# Fitting a nanobody to spermidine synthase

A surface that mixes charged and oily groups poses an awkward chemical problem. A binder must cover the oily patches while giving a new partner to each charge that it shields from water. The site on spermidine synthase was of this kind, with phenylalanines lying among acidic and basic side chains, and the binder was a nanobody.

Target sequence: MEIKIDVPVGKKGIWEIDEFEISERQAQEFNMRALFQFSSSNSDRRVEAGTYKRLVRDGKDTIMSNTPAEINDCAHFIRMAHGKVLINGLGLGVVLTAILKKKEIKSVVVIEKEKDVIDLVAPTFKDKRLTIINEDAYEYKPPKGERYDFVWHDIWDDLCSDNLELMGKLHRKYGRRTSWQDSWGKLICLHQRTR

Starting nanobody: QVQLVESGGGLVQAGGSLRLACIASGRTSSIHVMAWFRQAPGKEREFVAAIRRSDGTTYYGESVKGRFTISRDNAKNTVYLQMNRLKPEDTAVYFCAAAGKVRNPLLFEFEIAFWGQGTQVTVSS

Modelled complex:
Amino acid sequence: MEIKIDVPVGKKGIWEIDEFEISERQAQEFNMRALFQFSSSNSDRRVEAGTYKRLVRDGKDTIMSNTPAEINDCAHFIRMAHGKVLINGLGLGVVLTAILKKKEIKSVVVIEKEKDVIDLVAPTFKDKRLTIINEDAYEYKPPKGERYDFVWHDIWDDLCSDNLELMGKLHRKYGRRTSWQDSWGKLICLHQRTR
Amino acid sequence: QVQLVESGGGLVQAGGSLRLACIASGRTSSIHVMAWFRQAPGKEREFVAAIRRSDGTTYYGESVKGRFTISRDNAKNTVYLQMNRLKPEDTAVYFCAAAGKVRNPLLFEFEIAFWGQGTQVTVSS
């Protein structure tokens, strides 16, 4: 699955969107290494040669990219989503770009803690179904009685089993507000814990 | 903001061993991954090995797996590359590299933020 994003390169505060390249040789070597270093689920995290965008914090922390490996982490949610959707985490807007192409999406609420990320990314989106709220995902209080068809949680910047506890907090928060929710990297984090 | 200084390079006979070291200085508390890359003349830079500072998880390029070992000393902000059973094909400039948090550990080689100046390793037949 390939998702092109229109978010421009730029910098705001400690946040930056830039581009990087993966050569054909790098992609072949990376995909072979990934196959042998992770479980069979690594087949869904392949990369292809090309130019990609990434969101960088403080010049050193890569928070998100639009590489095929990261897009594939969200593919199931993107495919299933319809109706009223809540997303915790804006990032590069990759998931948002994909689901707003779908006619069956009625509304999307995005919760993003970082105002500078919103300033970099949100202007690209001109969709009346979209609401972006500058709040901490853990602190945001949905309107009383509000329910969502789908809830997606993606506020983590690495694949660490410590994230499982934090995922649990968000899942409990939305448990009576949605019939479907999931978190970025949850299965990978579960595998790391059992190894 | 982070400076990386390599040492331990040199000339060695095929089948020999070398141990490289990389010392990080500056804002080192923000470093989460340290790595080695190498570049032979006329070739693209190649991933060699990486280690995550927090839990010691290691990753290796296919051409060096089983022969090279990366290790760390977090107290000294230092990583080491033990290179055994060296081959003439291992001849290259070896670069130390570092990154902050890396969203996907499989992609860390594309997310490098800081680079050292490099140290030459030459393996003669």
């Amino acid at each position: 699955m390939e998702i092109k994003i229109d978010v421009p390169v730029g910098k705001k505060g400690i946040w930056e969107i830039d581009e990087f390249e993966i050569s054909e040789r790098q992609a072949q070597e990376f995909n072979m290494r990934a196959l042998f270093q992770f479980s069979s689920s690594n087949s869904d995290r392949r990369v292809e040669a090309g130019t990609y965008k990434r969101l960088v914090r403080d010049g050193k922390d890569t928070i998100m990219s639009n590489t095929p490996a990261e897009i594939n982490d969200c593919a199931h949610f993107i495919r299933m989503a319809h109706g009223k959707v809540l997303i915790n985490g804006l990032g590069l807007g990759v998931v948002l770009t994909a689901i707003l192409k779908k006619k069956e999406i009625k509304s999307v609420v995005v919760i993003e803690k970082e105002k500078d990320v919103i300033d970099l990314v949100a202007p690209t989106f001109k969709d009346k179904r979209l609401t972006i709220i500058n709040e901490d995902a853990y602190e945001y209080k949905p309107p009383k009685g509000e329910r969502y068809d789908f809830v997606w949680h993606d506020i983590w910047d690495d694949l660490c089993s410590d994230n499982l506890e934090l995922m649990g907090k968000l899942h409990r928060k939305y448990g009576r507000r949605t019939s479907w929710q999931d978190s970025w990297g949850k299965l990978i984090c579960l595998h790391q814990r059992t190894r | 903001q982070v400076q990386l200084v390599e040492s331990g390079g040199g000339l060695v006979q095929a089948g020999g061993s070398l141990r490289l070291a990389c010392i990080a200085s500056g804002r080192t508390s923000s470093i989460h991954v340290m790595a080695w890359f190498r570049q032979a003349p006329g070739k693209e830079r190649e991933f060699v090995a990486a280690i995550r500072r927090s839990d010691g998880t290691t990753y290796y390029g296919e051409s060096v797996k089983g022969r090279f070992t990366i290790s760390r000393d977090n107290a000294k902000n230092t990583v080491y590359l033990q290179m055994n059973r060296l081959k003439p094909e291992d001849t290259a400039v070896y670069f130390c590299a570092a990154a902050g948090k890396v969203r996907n550990p499989l992609l860390f080689e594309f997310e490098i933020a800081f680079w050292g100046q490099g140290t030459q390793v030459t393996v003669s037949s």

The structures and outcomes described here were computed from models of the interface, and none was measured. Residues are numbered sequentially along each chain, without an antibody numbering scheme. The nanobody met the target mainly through its third binding loop, CDR3, with further contacts from CDR1, CDR2 and the framework. Each candidate carried one substitution in the nanobody and was compared with the parent sequence, the best design up to that point.

## 1. Proline 105 to isoleucine

Pro105, in CDR3, rested against the target's Leu159. With isoleucine in its place, the nanobody was predicted to bind more weakly, and the parent sequence stood. The candidate had no reliable binding position. Proline restricts the backbone, so it may have helped to shape this version of the loop.

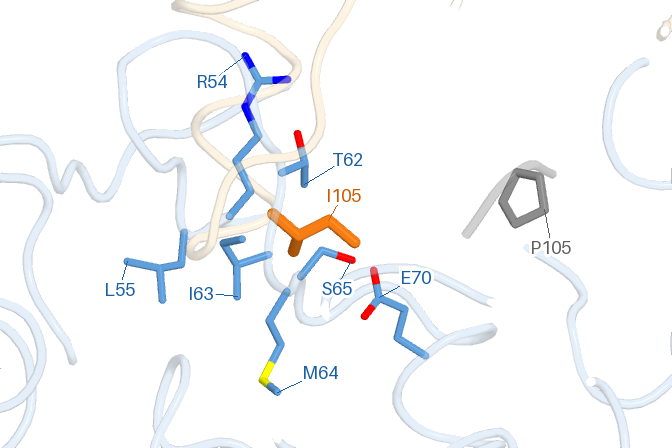
Proline 105 to isoleucine is overlaid on the parent's pose near target Thr62, Ile63 and Met64, with the old side chain gray, the new one orange and target residues blue. The close-ups each come from a single predicted structure, whose polar contacts are dashed; only those that persist from model to model count as bonds in the text.

## 2. Asparagine 104 to tyrosine

Asn104, in CDR3, formed a hydrogen bond with the target's Arg45. Tyrosine was predicted to strengthen binding, and this candidate became the parent sequence.

The new side chain lay against target Arg45, Ala69 and Glu70 and hydrogen-bonded to the backbone of Glu70. Its longer reach and polar tip probably suited this charged area. Nearby, the binder's Phe108 gained contact with target Phe30 and Val47, while Leu107 left Phe30 and made a backbone hydrogen bond to target Arg33.

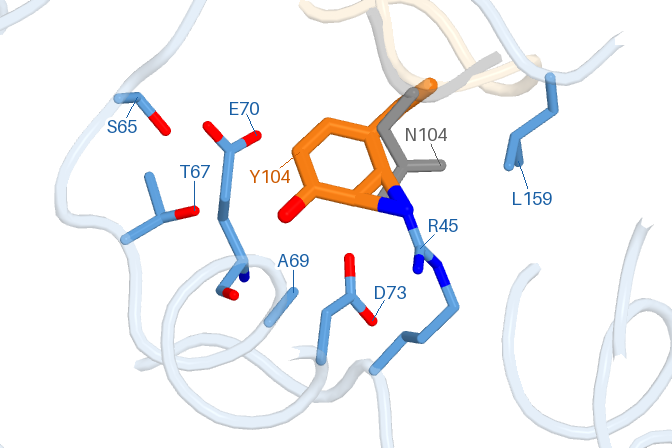
Asparagine 104 to tyrosine is shown with target Arg45, Ala69, Glu70 and Asp73.

## 3. Valine 102 to threonine

Val102, in CDR3, only grazed the target's Thr62, Asp157 and Asp158. Predicted binding was essentially unchanged with threonine, and valine was retained.

Threonine brushed the same residues and target Leu159, while a few contacts were gained and lost elsewhere in the loop. The two side chains have nearly the same shape, and the added hydroxyl apparently found no useful partner.

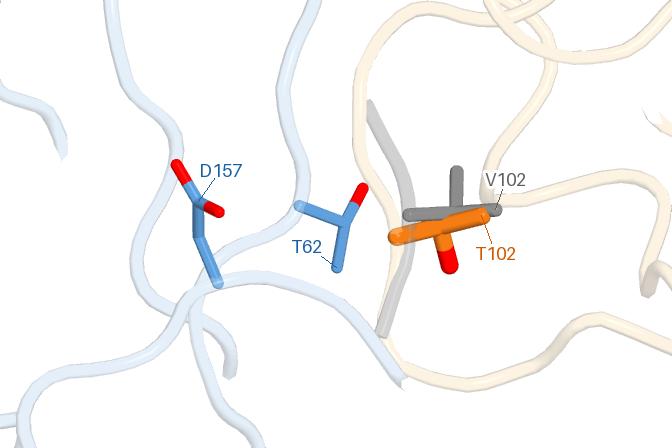
Valine 102 to threonine is shown beside target Thr62 and Asp157.

## 4. Phenylalanine 110 to tyrosine

Phe110, in CDR3, lay against the target's Phe20 and Thr62 and made a backbone hydrogen bond with target Arg54. The tyrosine candidate was predicted to bind more tightly and was carried forward.

Tyr110 kept that bond and the Phe20 contact, and now leaned on Arg54 in place of Thr62. A ring with a polar edge plausibly suited this border between aromatic and charged surface, although no hydrogen bond from the hydroxyl appeared. The benefit may also have been indirect, since the binder's Arg52 and Arg103 both gained hydrogen bonds to the backbone of target Leu159.

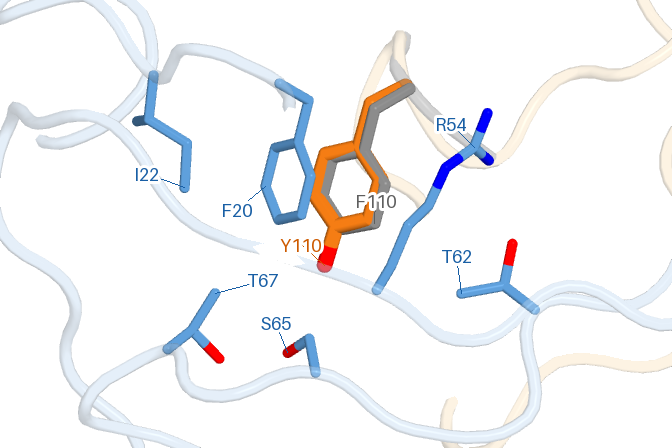
Phenylalanine 110 to tyrosine is shown with target Phe20, Arg54, Thr62 and Thr67.

## 5. Proline 105 to isoleucine in the new parent

In this parent sequence, Pro105 of CDR3 had no lasting contact with the target. Isoleucine now left predicted binding about where it was, and proline stayed.

Ile105 also lacked a stable partner. The contrast with the first candidate suggested that the value of proline depended on its surroundings: with tyrosines at 104 and 110, the loop may have needed less restraint here.

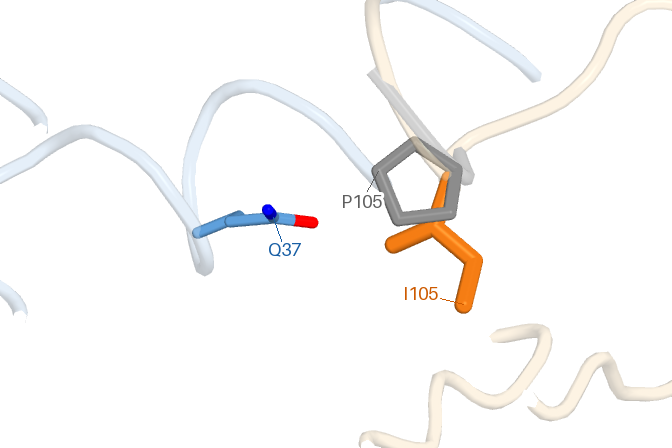
Proline 105 to isoleucine is shown near target Gln37.

## 6. Phenylalanine 114 to methionine

Phe114, at the end of CDR3, packed against the target's Lys60. Methionine was predicted to weaken binding greatly and was not adopted.

No dependable arrangement of the complex emerged. A flat ring can cover the hydrocarbon stem of a lysine and may also brace the base of the loop. Flexible methionine perhaps did neither as well.

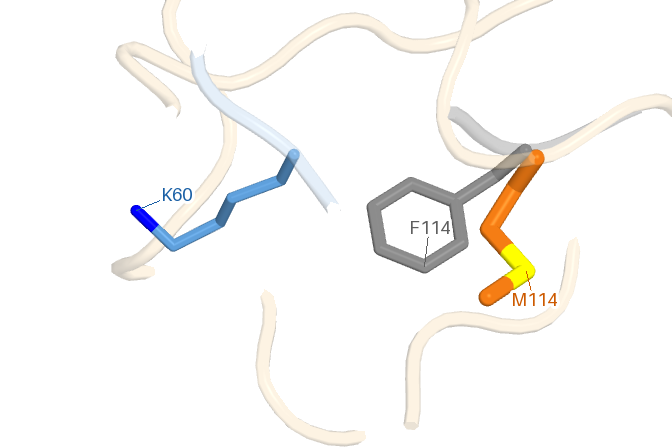
Phenylalanine 114 to methionine is overlaid on the parent's pose beside target Lys60.

## 7. Glutamate 109 to histidine

Glu109, in CDR3, made only glancing contact with the target's Gln26. The histidine candidate was predicted to bind far more weakly, so glutamate remained.

Its placement on the target was uncertain, and so slight a contact did not explain the loss. The negative charge may have mattered, as Glu109 had formed a salt bridge with target Arg33 in the starting design.

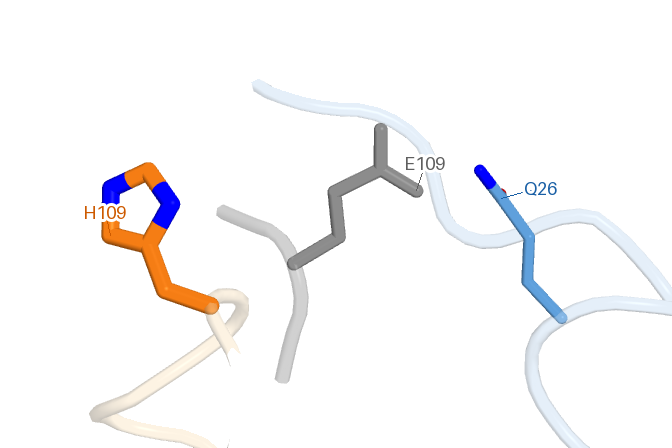
Glutamate 109 to histidine is shown near target Gln26.

## 8. Tyrosine 104 to threonine

By this stage Tyr104 of CDR3 touched target Phe38, Arg45, Asp73, Leu159, Trp184 and Ile188, with hydrogen bonds to Arg45 and Asp73. Much weaker binding was predicted for threonine, and the parent sequence was kept.

The model could not place this candidate with confidence. Threonine is short and branches next to the backbone, so it may have failed to reach Arg45, as even asparagine had done, or it may have distorted the loop.

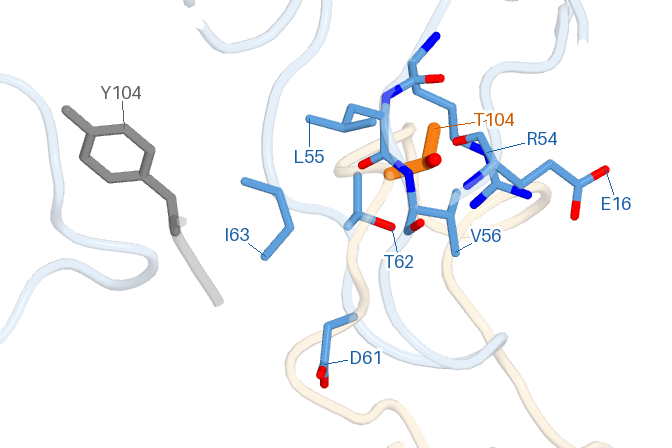
Tyrosine 104 to threonine is overlaid on the parent's pose, with target Arg54, Asp61, Thr62 and Ile63 drawn.

## 9. Serine 30 to isoleucine

Ser30, in CDR1, sat against the target's Lys60. Isoleucine was predicted to weaken binding sharply and was set aside.

The candidate settled into no trustworthy pose. The binder's Gly100, Ala113 and Phe114 had also gathered around Lys60 from the start, so a bulky, branched side chain may have overcrowded this corner.

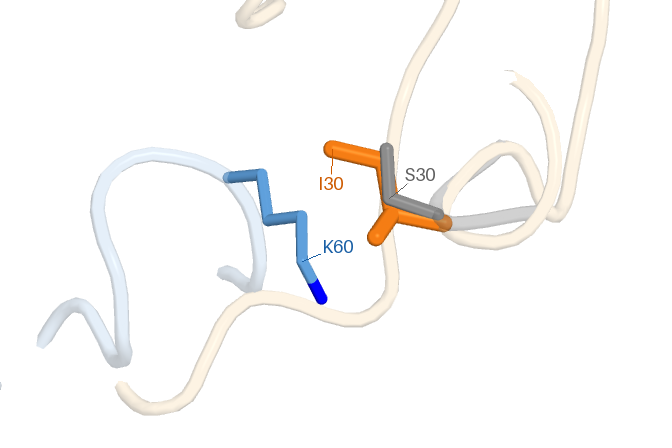
Serine 30 to isoleucine is overlaid on the parent's pose next to target Lys60.

## 10. Arginine 103 to asparagine

Arg103, in CDR3, formed salt bridges with target Glu70 and Asp154, lay against Trp184 and hydrogen-bonded to the backbones of Ile63 and Leu159. With asparagine, the nanobody was predicted to bind much more weakly, and arginine was kept.

The modelled complex was too uncertain to yield new contacts. Short, neutral asparagine presumably could neither reach the two acidic groups nor balance their charge.

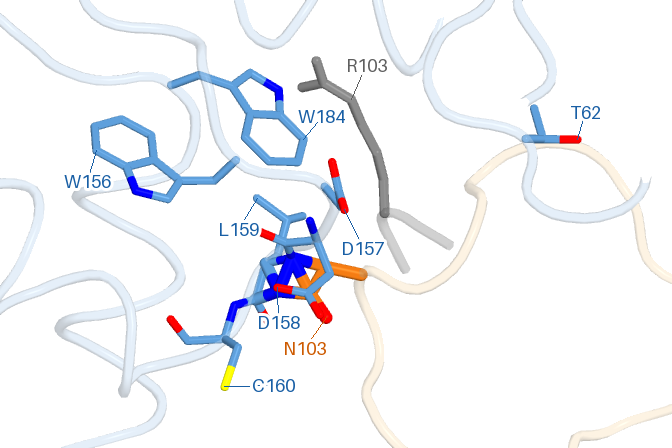
Arginine 103 to asparagine is shown with target Trp156, Asp157, Leu159 and Trp184.

## 11. Leucine 107 to asparagine

Leu107, in CDR3, engaged the target's Arg33 through a backbone hydrogen bond. Asparagine was predicted to weaken binding severely, leaving the parent sequence in place.

No firm binding position was found. Asparagine could in principle make the same backbone bond, so that contact did not account for the result. Leucine may instead have supported the loop's own nonpolar packing.

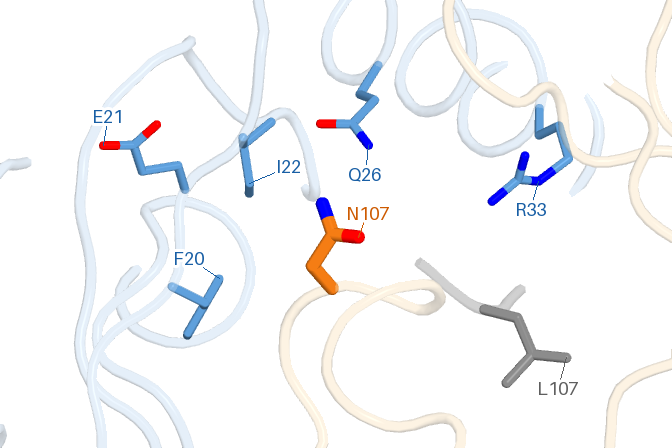
Leucine 107 to asparagine is overlaid on the parent's pose near target Ile22, Gln26 and Arg33.

## 12. Glutamate 109 to glutamine

Glu109 of CDR3 still only skimmed the target's Gln26. The glutamine candidate was predicted to bind far more weakly and was dropped.

Its position on the target was unresolved. Glutamine preserves the size of glutamate while removing its charge, so this result, together with that for histidine, pointed to the charge. Whether it attracted the target's arginines or organized the loop remained unclear.

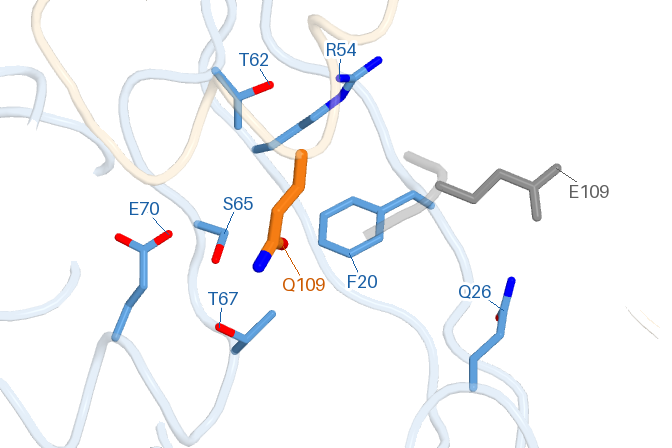
Glutamate 109 to glutamine is overlaid on the parent's pose, with target Phe20, Gln26 and Arg54 drawn.

## 13. Leucine 106 to glycine

Leu106, in CDR3, nestled among target Phe30, Ala34, Gln37 and Phe38 and made a backbone hydrogen bond to Arg33. Glycine was predicted to weaken binding by a wide margin, and leucine stayed.

The candidate lacked a well-defined pose. Removing the side chain probably uncovered a largely hydrophobic patch and loosened the backbone as well.

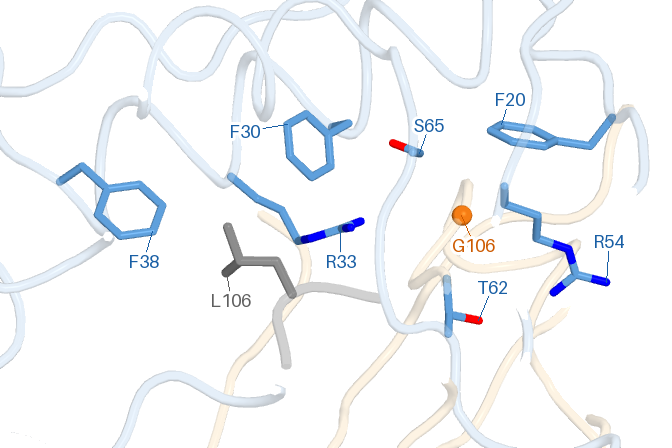
Leucine 106 to glycine is overlaid on the parent's pose with target Phe30, Arg33 and Phe38.

## 14. Phenylalanine 108 to methionine

Phe108, in CDR3, contacted the target's Ile22, Phe30 and Val47. With methionine, the nanobody was predicted to bind more tightly, and this candidate became the parent sequence.

Met108 kept those contacts and added target Gln26. A flexible nonpolar chain may have followed this hollow more closely than a rigid ring. The loop also adjusted: the binder's Pro105 met target Phe38, and Tyr104 gave up Phe38 and Ile188 while gaining Glu70.

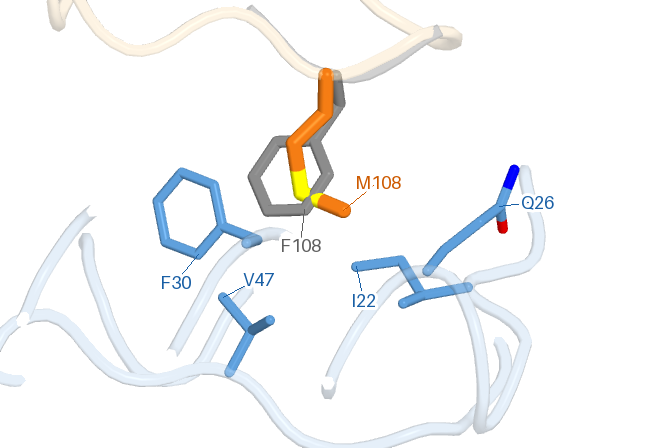
Phenylalanine 108 to methionine is shown among target Ile22, Gln26, Phe30 and Val47.

## 15. Tyrosine 104 to glutamine

Tyr104 of CDR3 now hydrogen-bonded to target Arg45 and Asp73 and lay against both, as well as Glu70. Glutamine made little difference to predicted binding, and tyrosine was retained.

Gln104 kept only the hydrogen bond to Arg45. The ring was therefore apparently dispensable in this parent. Set beside the threonine result, this suggested that polar reach toward Arg45 mattered more than the extent of packing.

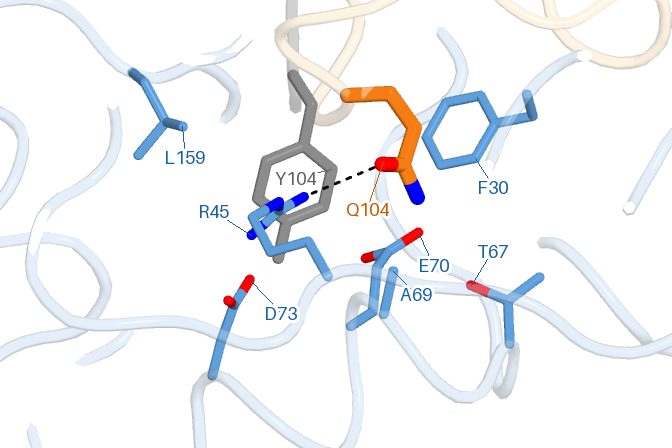
Tyrosine 104 to glutamine is shown with target Arg45, Glu70 and Asp73.

## The resulting nanobody

The best design was candidate 14, which combined asparagine 104 to tyrosine, phenylalanine 110 to tyrosine and phenylalanine 108 to methionine. It was predicted to bind far more tightly than the starting nanobody, with a confidently modelled interface.

Final sequence: QVQLVESGGGLVQAGGSLRLACIASGRTSSIHVMAWFRQAPGKEREFVAAIRRSDGTTYYGESVKGRFTISRDNAKNTVYLQMNRLKPEDTAVYFCAAAGKVRYPLLMEYEIAFWGQGTQVTVSS

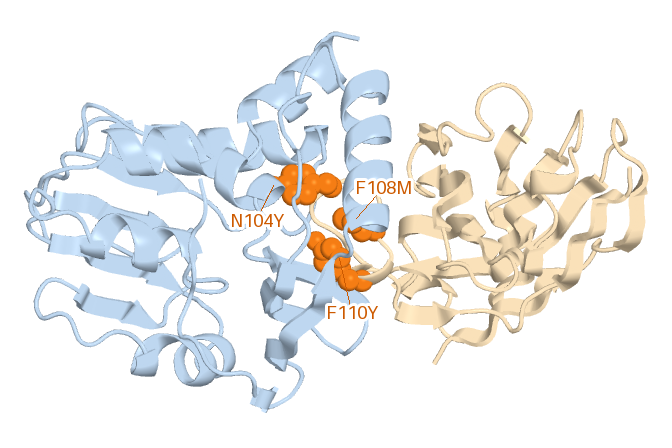
The final complex is shown with the target pale blue, the nanobody pale orange and the substituted side chains as orange spheres.

## What the target asked of a binder

The predictions favored a CDR3 that matched each patch in kind. On the polar side, that meant arginine at binder position 103 for target Glu70 and Asp154, and a long polar residue at 104, tyrosine or glutamine, for target Arg45. On the oily side, it meant leucine at 106 and methionine at 108 around target Phe30, and tyrosine at 110 between target Phe20 and Arg54. Around target Lys60, a small residue at binder position 30 and an aromatic one at 114 were preferred. The binder's Lys101 paired with target Asp157 in both the starting and final models but was never varied.

The predictions disfavored shortening binder residues 103 or 106, placing threonine at 104, adding bulk at 30 or removing the ring at 114. They also argued against making Leu107 polar or neutralizing Glu109, even though those side chains made little direct contact. Position 102 tolerated threonine, whereas position 105 accepted isoleucine only after the loop around it had changed.